The starting design was an 89-residue minibinder that laid a sheet of β-strands against its target, a thioesterase superfamily protein from Denitrovibrio acetiphilus. Every structure and outcome described here came from computational prediction, and none was measured in a laboratory.

Target sequence: MNTGMILTRDVPLQIYAYDVDYMGIVHNIVYLRWLEKIRTDFLNEHYSITDAINTGISPIIAKTEMTYHRPVRITDRAFAHLKVEEIGRSKWVISMEIHVEGELYFRADQSGMFYDINKRRPARTPAHVRELFQQALASK

Starting binder sequence: DIDRDVIKELLEKNFDDFDDLEVDVIEYEGKTLYLVVFNWYDEDGDQHEVFIEMRKYIDGGKIKFHTVNIKIFDSDHNVVYDAENVDMN

Computed backbone of the complex, before any changes:
Amino acid sequence: MNTGMILTRDVPLQIYAYDVDYMGIVHNIVYLRWLEKIRTDFLNEHYSITDAINTGISPIIAKTEMTYHRPVRITDRAFAHLKVEEIGRSKWVISMEIHVEGELYFRADQSGMFYDINKRRPARTPAHVRELFQQALASK
Amino acid sequence: DIDRDVIKELLEKNFDDFDDLEVDVIEYEGKTLYLVVFNWYDEDGDQHEVFIEMRKYIDGGKIKFHTVNIKIFDSDHNVVYDAENVDMN
């Protein structure tokens, strides 16, 4: 398995009439919903919702930074590129970029940790998740 | 990194045989969390993983850390120790 398939996800974006203002410009909140969906789908392949329910250990977001370089429009063919930037025994960092015709339009950087929902305190990264992604990051 | 050095010194007072120290700093709910993780080896040489949440404070002009909680896992990932507000100073 190559490390690019483990560390990244490329997704074409679907833009609907309700995502845009009357000028066809995507509302800023839509970018966050795209980030949430893409990140959740990506993580579910390795640490499912069922895994989180059974262990009581869930990822939580500590910080999201978003930069809007250029507005995406309803007529654009936009692509999202999600990437795992860091994964440690306690902390994770991801990014998402949106490109239109090869040009960067949007970037988000998001960081967080794993959290014991029942005890309401930080928890270590699940071992199999940490091992998978750390091996992929080390081979770059 | 001054914070990592102070943490390492504190750990050396409390754990004889440890390696692979990771210290992550996360801002969450208006607090700065220091998440400290390392491998610890007991008298029999058995590997454990120690996970500590710490809080930084200044006492007499010196950087110090309070241990908010600590959890220790054996090599099979079973919890063998779990405590809150531990005095490691």

The binder's I26, Y28, L33 and L35 gathered around target M113, with Y28 also reaching I60 and A62. Along the first strand, binder E22 and D24 hydrogen-bonded to the target loop carrying R89 and S90. Binder F51 rested on target S90, P122, A123 and R124, while E49 and D82 paired with basic target residues. This design was the initial baseline, the best so far, on which each candidate was built and against which it was judged.

The first candidate combined Y28->W with K71->E and was predicted to bind better. The binder's new tryptophan covered the same target residues as the tyrosine, I60, A62 and M113, with a larger ring. K71 had paired with target D116 but lay near the positive K119 and R121, and glutamate turned that likely repulsion into salt bridges. Either mutation could have supplied the gain, and both entered the baseline.

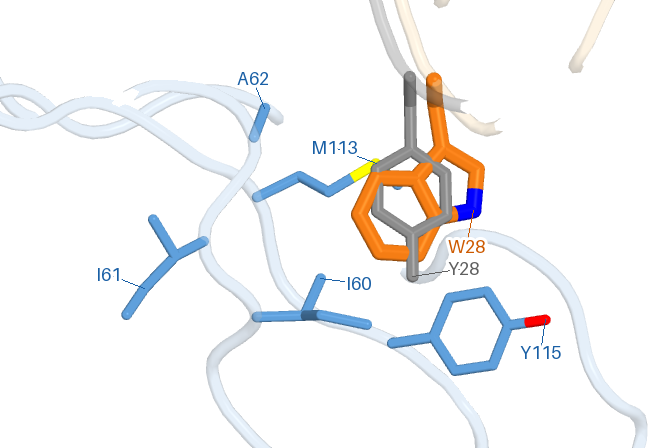
Y28->W beside target I60, A62 and M113, with the old side chain gray, the new one orange and target residues blue. Each close-up shows one of several predicted models, with close polar atoms joined by dashes; the text goes by what most predictions agree on, which may be fewer bonds.

Pairing L35->K with E84->G gave a large predicted loss. In the binder's second strand, lysine kept leucine's contacts with target S90, M113 and P122 and added a hydrogen bond to the S90 backbone, but burying a charge among largely nonpolar neighbors was probably costly. Glycine at 84 also gave up a salt bridge to target R121.

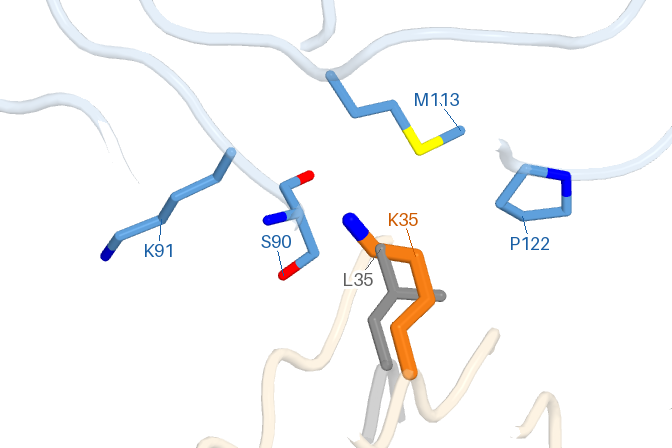
L35->K among target S90, M113 and P122.

D20->G left predicted binding about the same. This binder loop residue hydrogen-bonded to target R89 through its backbone, which glycine could do equally well. Like any candidate that did not improve on the baseline, it was set aside.

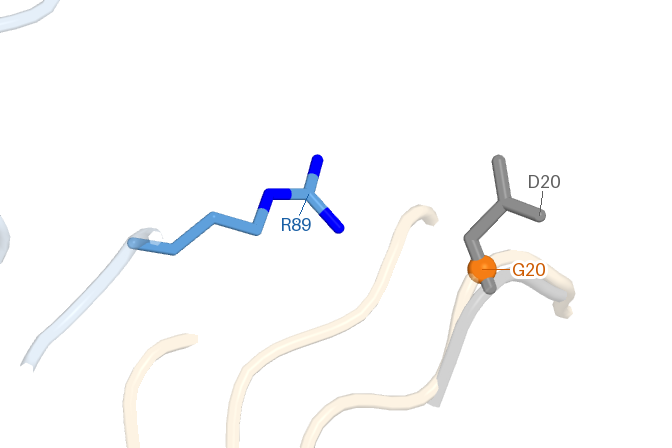
D20->G near target R89.

With I26->V, E27->R and N69->F together, the modelled interaction was essentially unchanged. The shorter valine kept target K91 but lost M113, whereas phenylalanine at 69 added target P122 to the existing R121 contact, so the two may have offset each other. Binder position 27 only grazed target A62 with either charge.

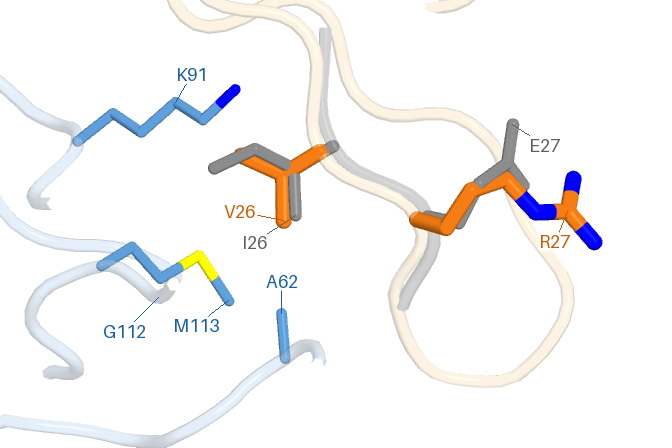
I26->V and E27->R with target A62, K91 and M113.

The next candidate carried V25->I, V37->G and N39->D, and the modelled interaction grew stronger. Binder V37 had leaned on target R89, while glycine made a backbone hydrogen bond to it. Aspartate at 39 replaced a neutral hydrogen bond to the same arginine with a salt bridge, and I25 just brushed target K91. Room and a countercharge for R89 plausibly helped, although no mutation was tested alone. All three were carried forward.

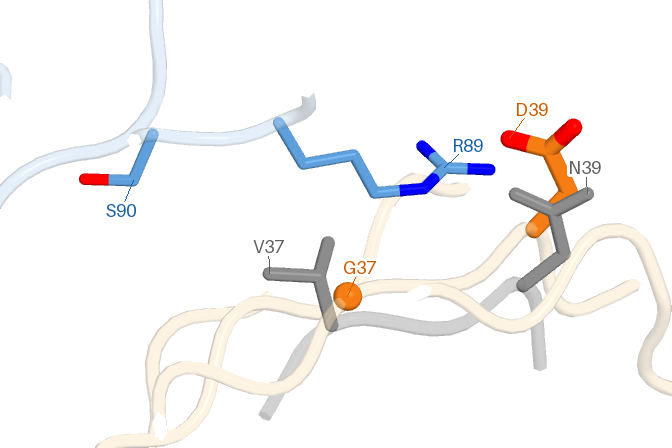
V37->G and N39->D beside target R89 and S90.

D24->E, I26->A and F51->H were together predicted to bind worse. The longer glutamate reached the backbone of target S90 and K91, but alanine scarcely met M113, and histidine lost the phenylalanine's contacts with target S90 and P122. Binder L33 and L35 also came away from M113. Thinner nonpolar packing seemed to outweigh the new hydrogen bonds.

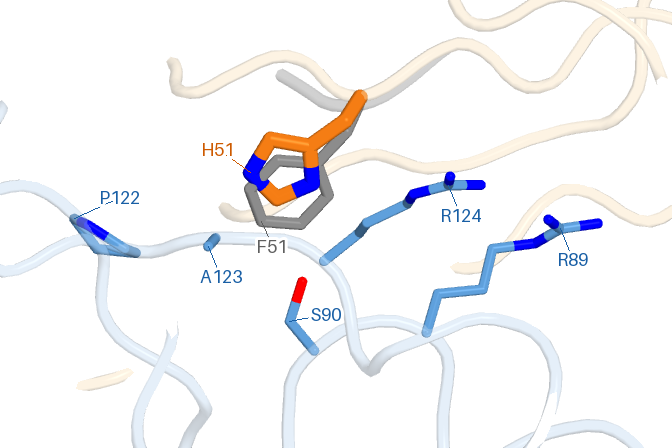
F51->H with target S90, P122, A123 and R124.

K56->I made no appreciable predicted difference. Neither side chain at this position in the binder's third strand made lasting contact with the target. Hydrogen bonds from binder G37 to target R89 and from N69 to target R121 disappeared, apparently at little cost.

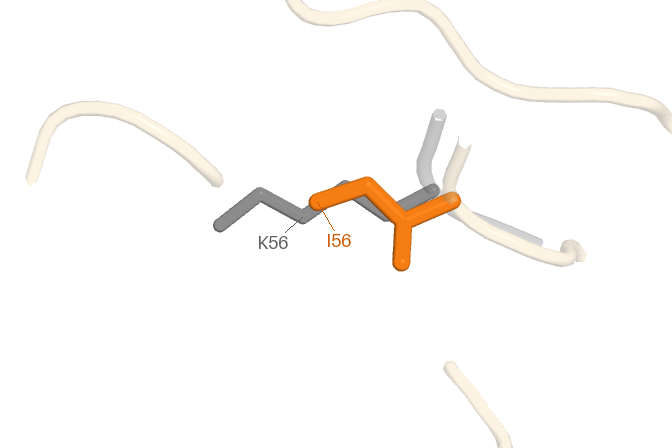
K56->I, with no target residue close enough to be drawn.

For T67->V with N85->D, predicted binding stayed level. Both binder positions were clear of the target before and after, so neither the lost hydroxyl nor the added charge had a partner to affect.

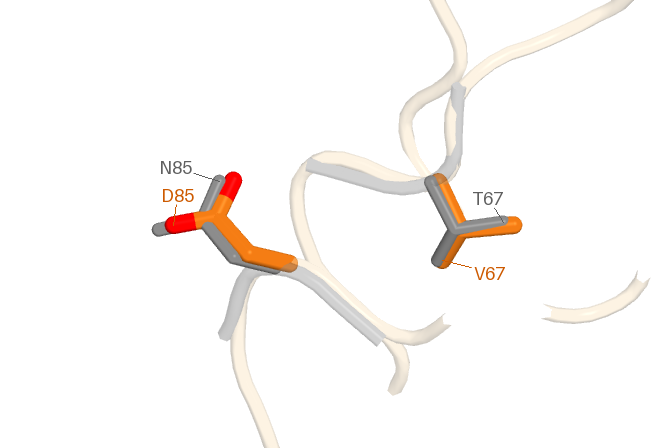
T67->V and N85->D, with no target residue near enough to show.

Combining Q47->R, Y57->V and I70->M left the modelled interaction much as it was. None of these binder residues engaged the target in either form. Binder E84 lost its salt bridge to target R121 and N69 its hydrogen bond, suggesting that these links were not essential.

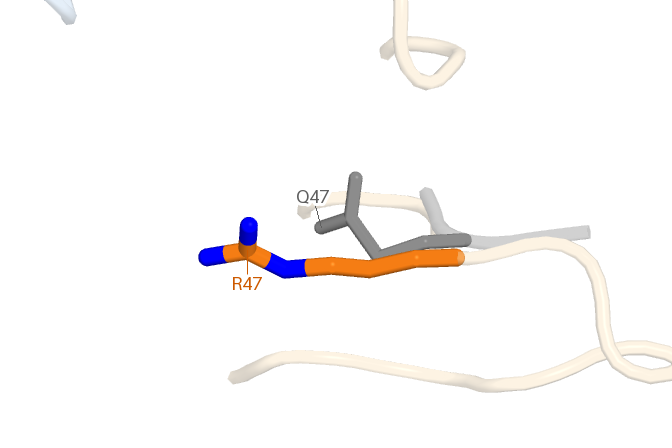
Q47->R, with no target residue within drawing range.

L35->I, F73->Y and D82->G produced neither a predicted gain nor a loss. Isoleucine lost target M113 but stayed on S90 and P122, keeping the site nonpolar, and tyrosine lay against target R124 as phenylalanine had. Glycine dropped the salt bridges to target K119 and R121, for which binder E71, pairing with K119, may have partly compensated.

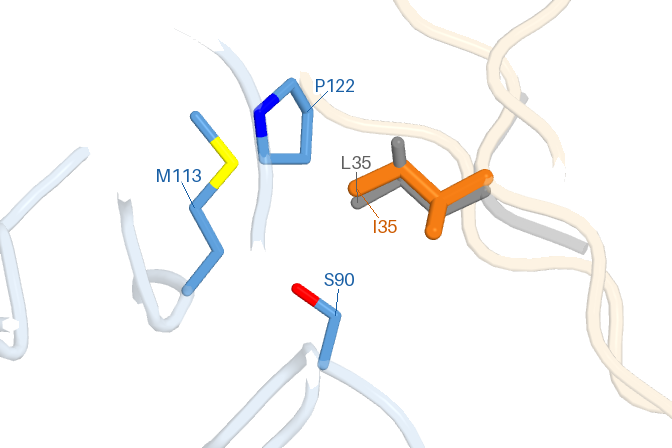
L35->I among target S90, M113 and P122.

The single mutation E22->R brought a predicted gain. Its own contacts did not explain this: arginine gave up a salt bridge to target R130 and a hydrogen bond to the R89 backbone, and lay against R89 despite their like charges. However, binder D24 now packed on target G88 and hydrogen-bonded to the backbone of R89 and S90. The benefit may therefore have come indirectly, from a better seating of the first strand against that loop. R22 joined the baseline.

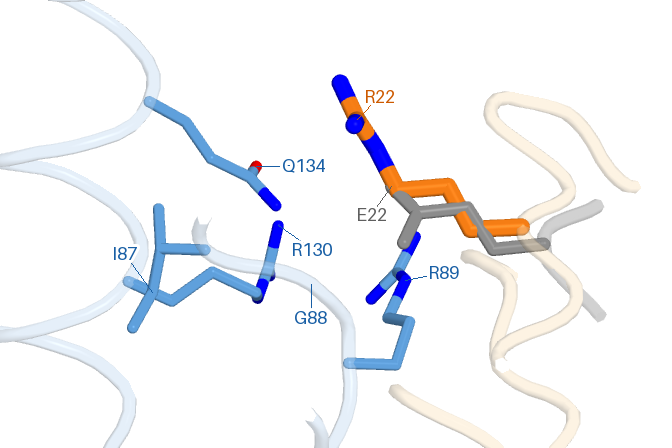
E22->R with target G88, R89 and R130.

A candidate with L35->Q and E84->G was predicted to bind far worse, and no reliable bound arrangement emerged from which to read new contacts. It lacked both the leucine that had packed on target S90, M113 and P122 and the glutamate that had paired with R121. Since isoleucine had been tolerated at 35, even an uncharged polar group looked unsuitable there, though E84->G again clouded the attribution.

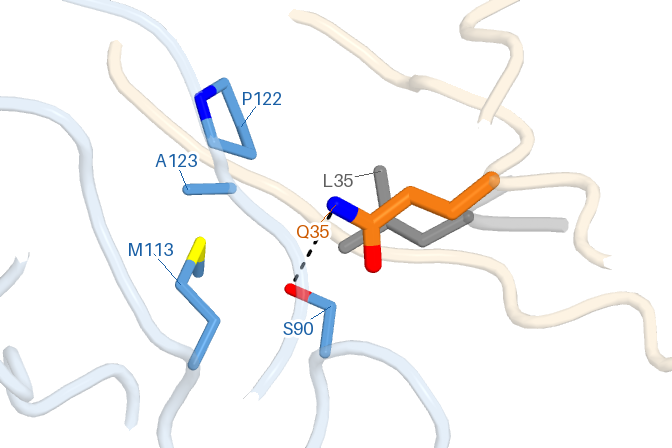
L35->Q with target S90, M113 and P122.

D24->H alone made the modelled interaction much weaker. The binder's aspartate had hydrogen-bonded to the backbone of target R89, S90 and K91, whereas histidine held no stable contact and the binder shifted position. Binder I25 lost its backbone bond to target K91, and I26 left target A62 and G112. A compact hydrogen-bond acceptor apparently anchored this stretch of strand, even with the acidic target E86 nearby.

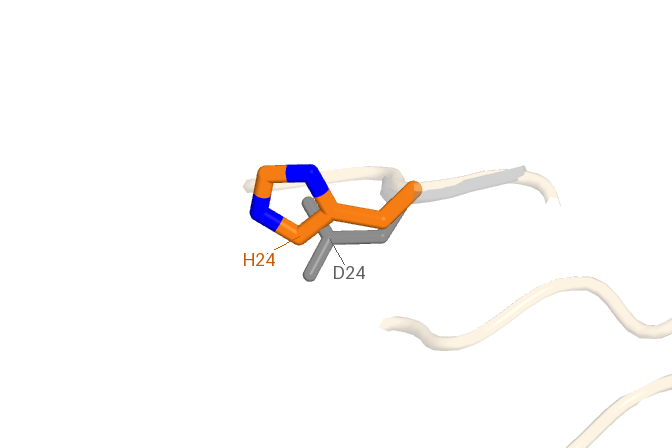
D24->H, with the old binder laid onto the new pose and no target residue close enough to be drawn.

D24->Y with N69->Y resulted in a large predicted loss. Tyrosine at 24 packed along the target loop but kept only the hydrogen bond to the R89 backbone, and binder I25 and I26 lost the same contacts as with histidine. Y69 added a hydrogen bond to target K119. Because an aromatic residue at 69 had appeared harmless earlier, the bulky ring at 24 was the likelier cause.

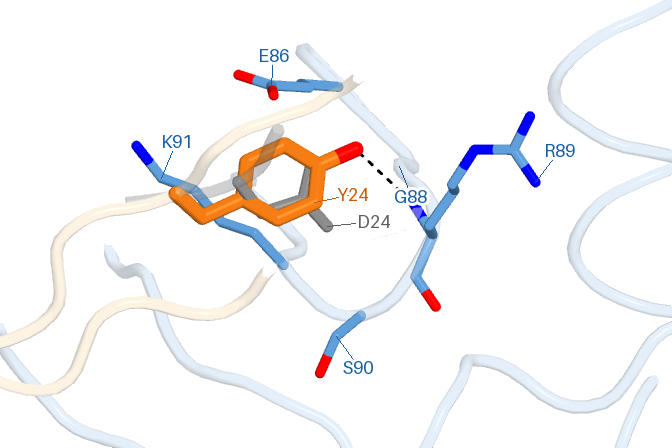
D24->Y beside target G88, R89, S90 and K91.

When D39->N was joined with F51->Y, the design was predicted to bind worse. Asparagine lost the salt bridge to target R89 and made only glancing contact with it. Tyrosine preserved the phenylalanine's packing and hydrogen-bonded to target S90. The missing charge offered the simpler explanation, but a penalty for burying the hydroxyl could not be excluded.

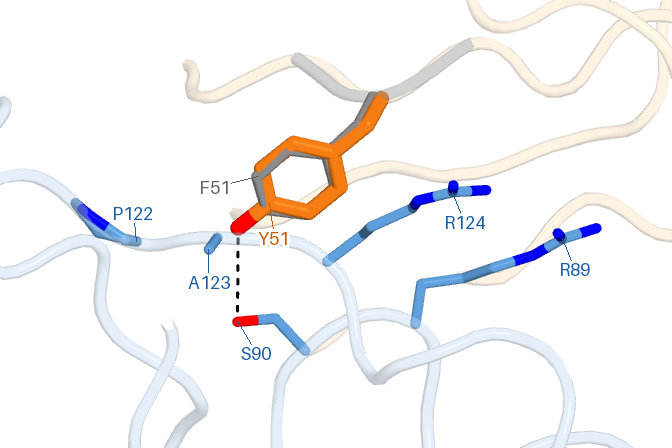
F51->Y with target S90, P122, A123 and R124.

The modelled interaction weakened sharply with R22->G, E49->A and F51->I. Glycine left the target, and binder D24 lost the loop contacts it had gained alongside R22. Alanine erased the salt bridges to target R89, R124 and R130, while isoleucine touched R89 and R124 but no longer S90, P122 or A123. Charge pairing and packing both suffered, and their shares could not be separated.

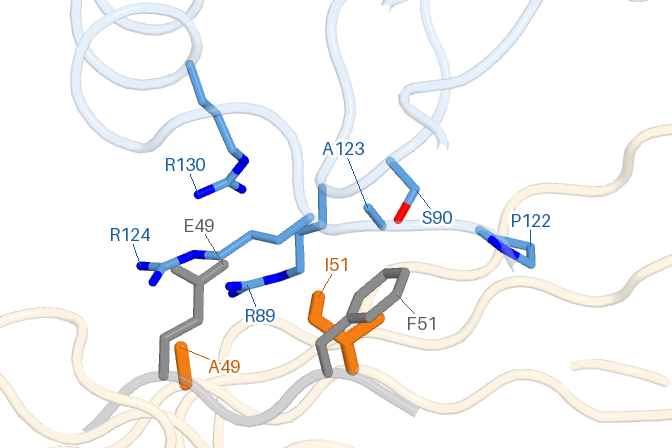
F51->I and E49->A with target R89, P122, R124 and R130.

L35->K combined with F51->Y led to a large predicted loss, with no dependable model of the complex. Both original binder residues had packed on target S90 and P122, and both replacements were more polar. Here E84 was intact, and F51->Y had earlier been part of a milder loss, which strengthened the inference that lysine was poorly suited to position 35.

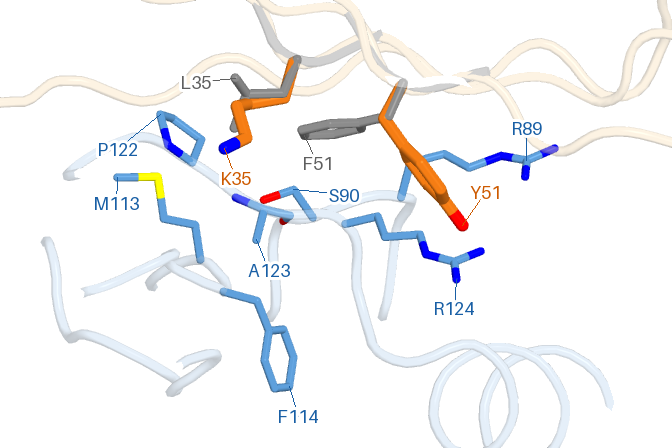
F51->Y and L35->K, laid onto the earlier design's pose, with target S90, M113, P122 and R124.

Restoring two starting residues, R22->E and I25->V, gave a design predicted to bind worse. Glutamate regained its hydrogen bond to the target R89 backbone, but binder D24 lost its grip on G88 and the backbone of R89 and S90. Valine also lacked the backbone bond that I25 had made to target K91. This mirrored the result of E22->R and supported an indirect role for the arginine.

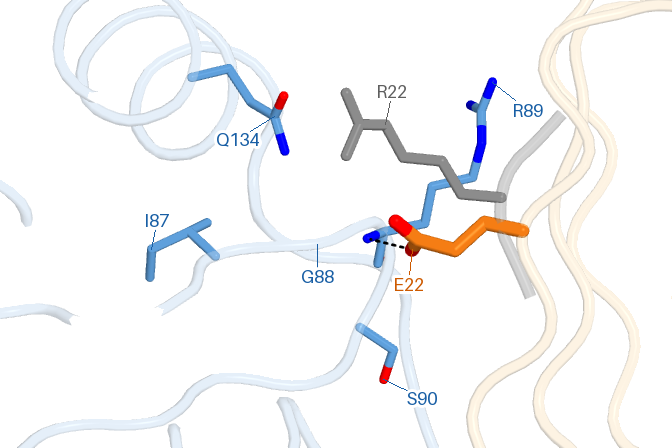
R22->E beside target G88, R89 and S90.

With F51->L, E71->A and E84->D, the modelled interaction became weaker. Leucine held target A123 and R124 but fell short of S90 and P122, and alanine surrendered the salt bridges to target K119 and R121. Aspartate at 84 still paired with R121, so the smaller residues at 51 and 71 were the more probable sources of the loss.

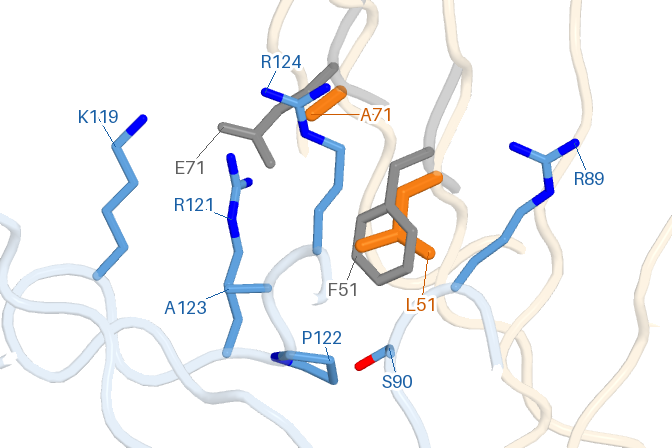
F51->L and E71->A with target K119, R121, P122 and R124.

The best design overall was the baseline established by E22->R, which also carried V25->I, Y28->W, V37->G, N39->D and K71->E. It was predicted to bind far better than the starting design, and its interface was modelled with confidence.

Final binder sequence: DIDRDVIKELLEKNFDDFDDLRVDIIEWEGKTLYLVGFDWYDEDGDQHEVFIEMRKYIDGGKIKFHTVNIEIFDSDHNVVYDAENVDMN

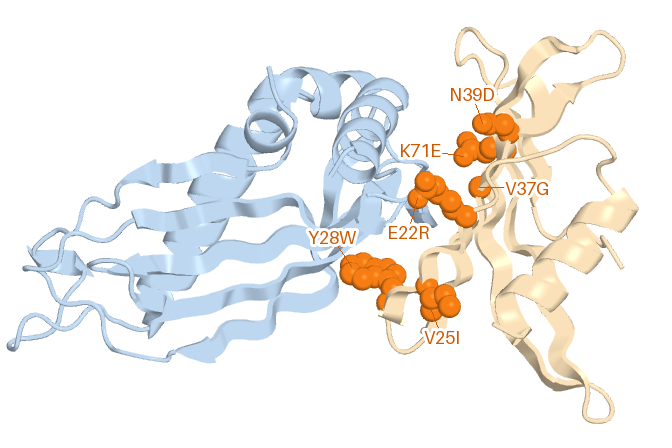
The whole final complex, with the target pale blue, the binder pale orange and side chains that differ from the start as orange spheres.

Taken together, the predictions favored a nonpolar center with acidic residues around it. On the target surface formed by I60, A62, M113 and P122, the binder did best with tryptophan at 28 and aliphatic residues at 26, 33 and 35. Position 51 was best served by phenylalanine, which spanned target S90 and P122 through R124. Along the target loop from G88 to K91, the predictions favored the compact D24, supported by R22 and I25, with G37 and D39 meeting target R89. Binder E49 and E71 supplied negative charge for target R89, K119, R121, R124 and R130, whereas D82 appeared dispensable.

The predictions disfavored aromatic rings at 24, the clearest single-position lesson, and also designs with lysine or glutamine at 35, a replacement for F51, or no acid at 39, 49 or 71, although that evidence came from combined mutations. Changes away from the interface made little predicted difference. Charge matching was a useful guide but had an exception in R22, whose value seemed to lie in how it seated the neighboring strand residues against the target backbone.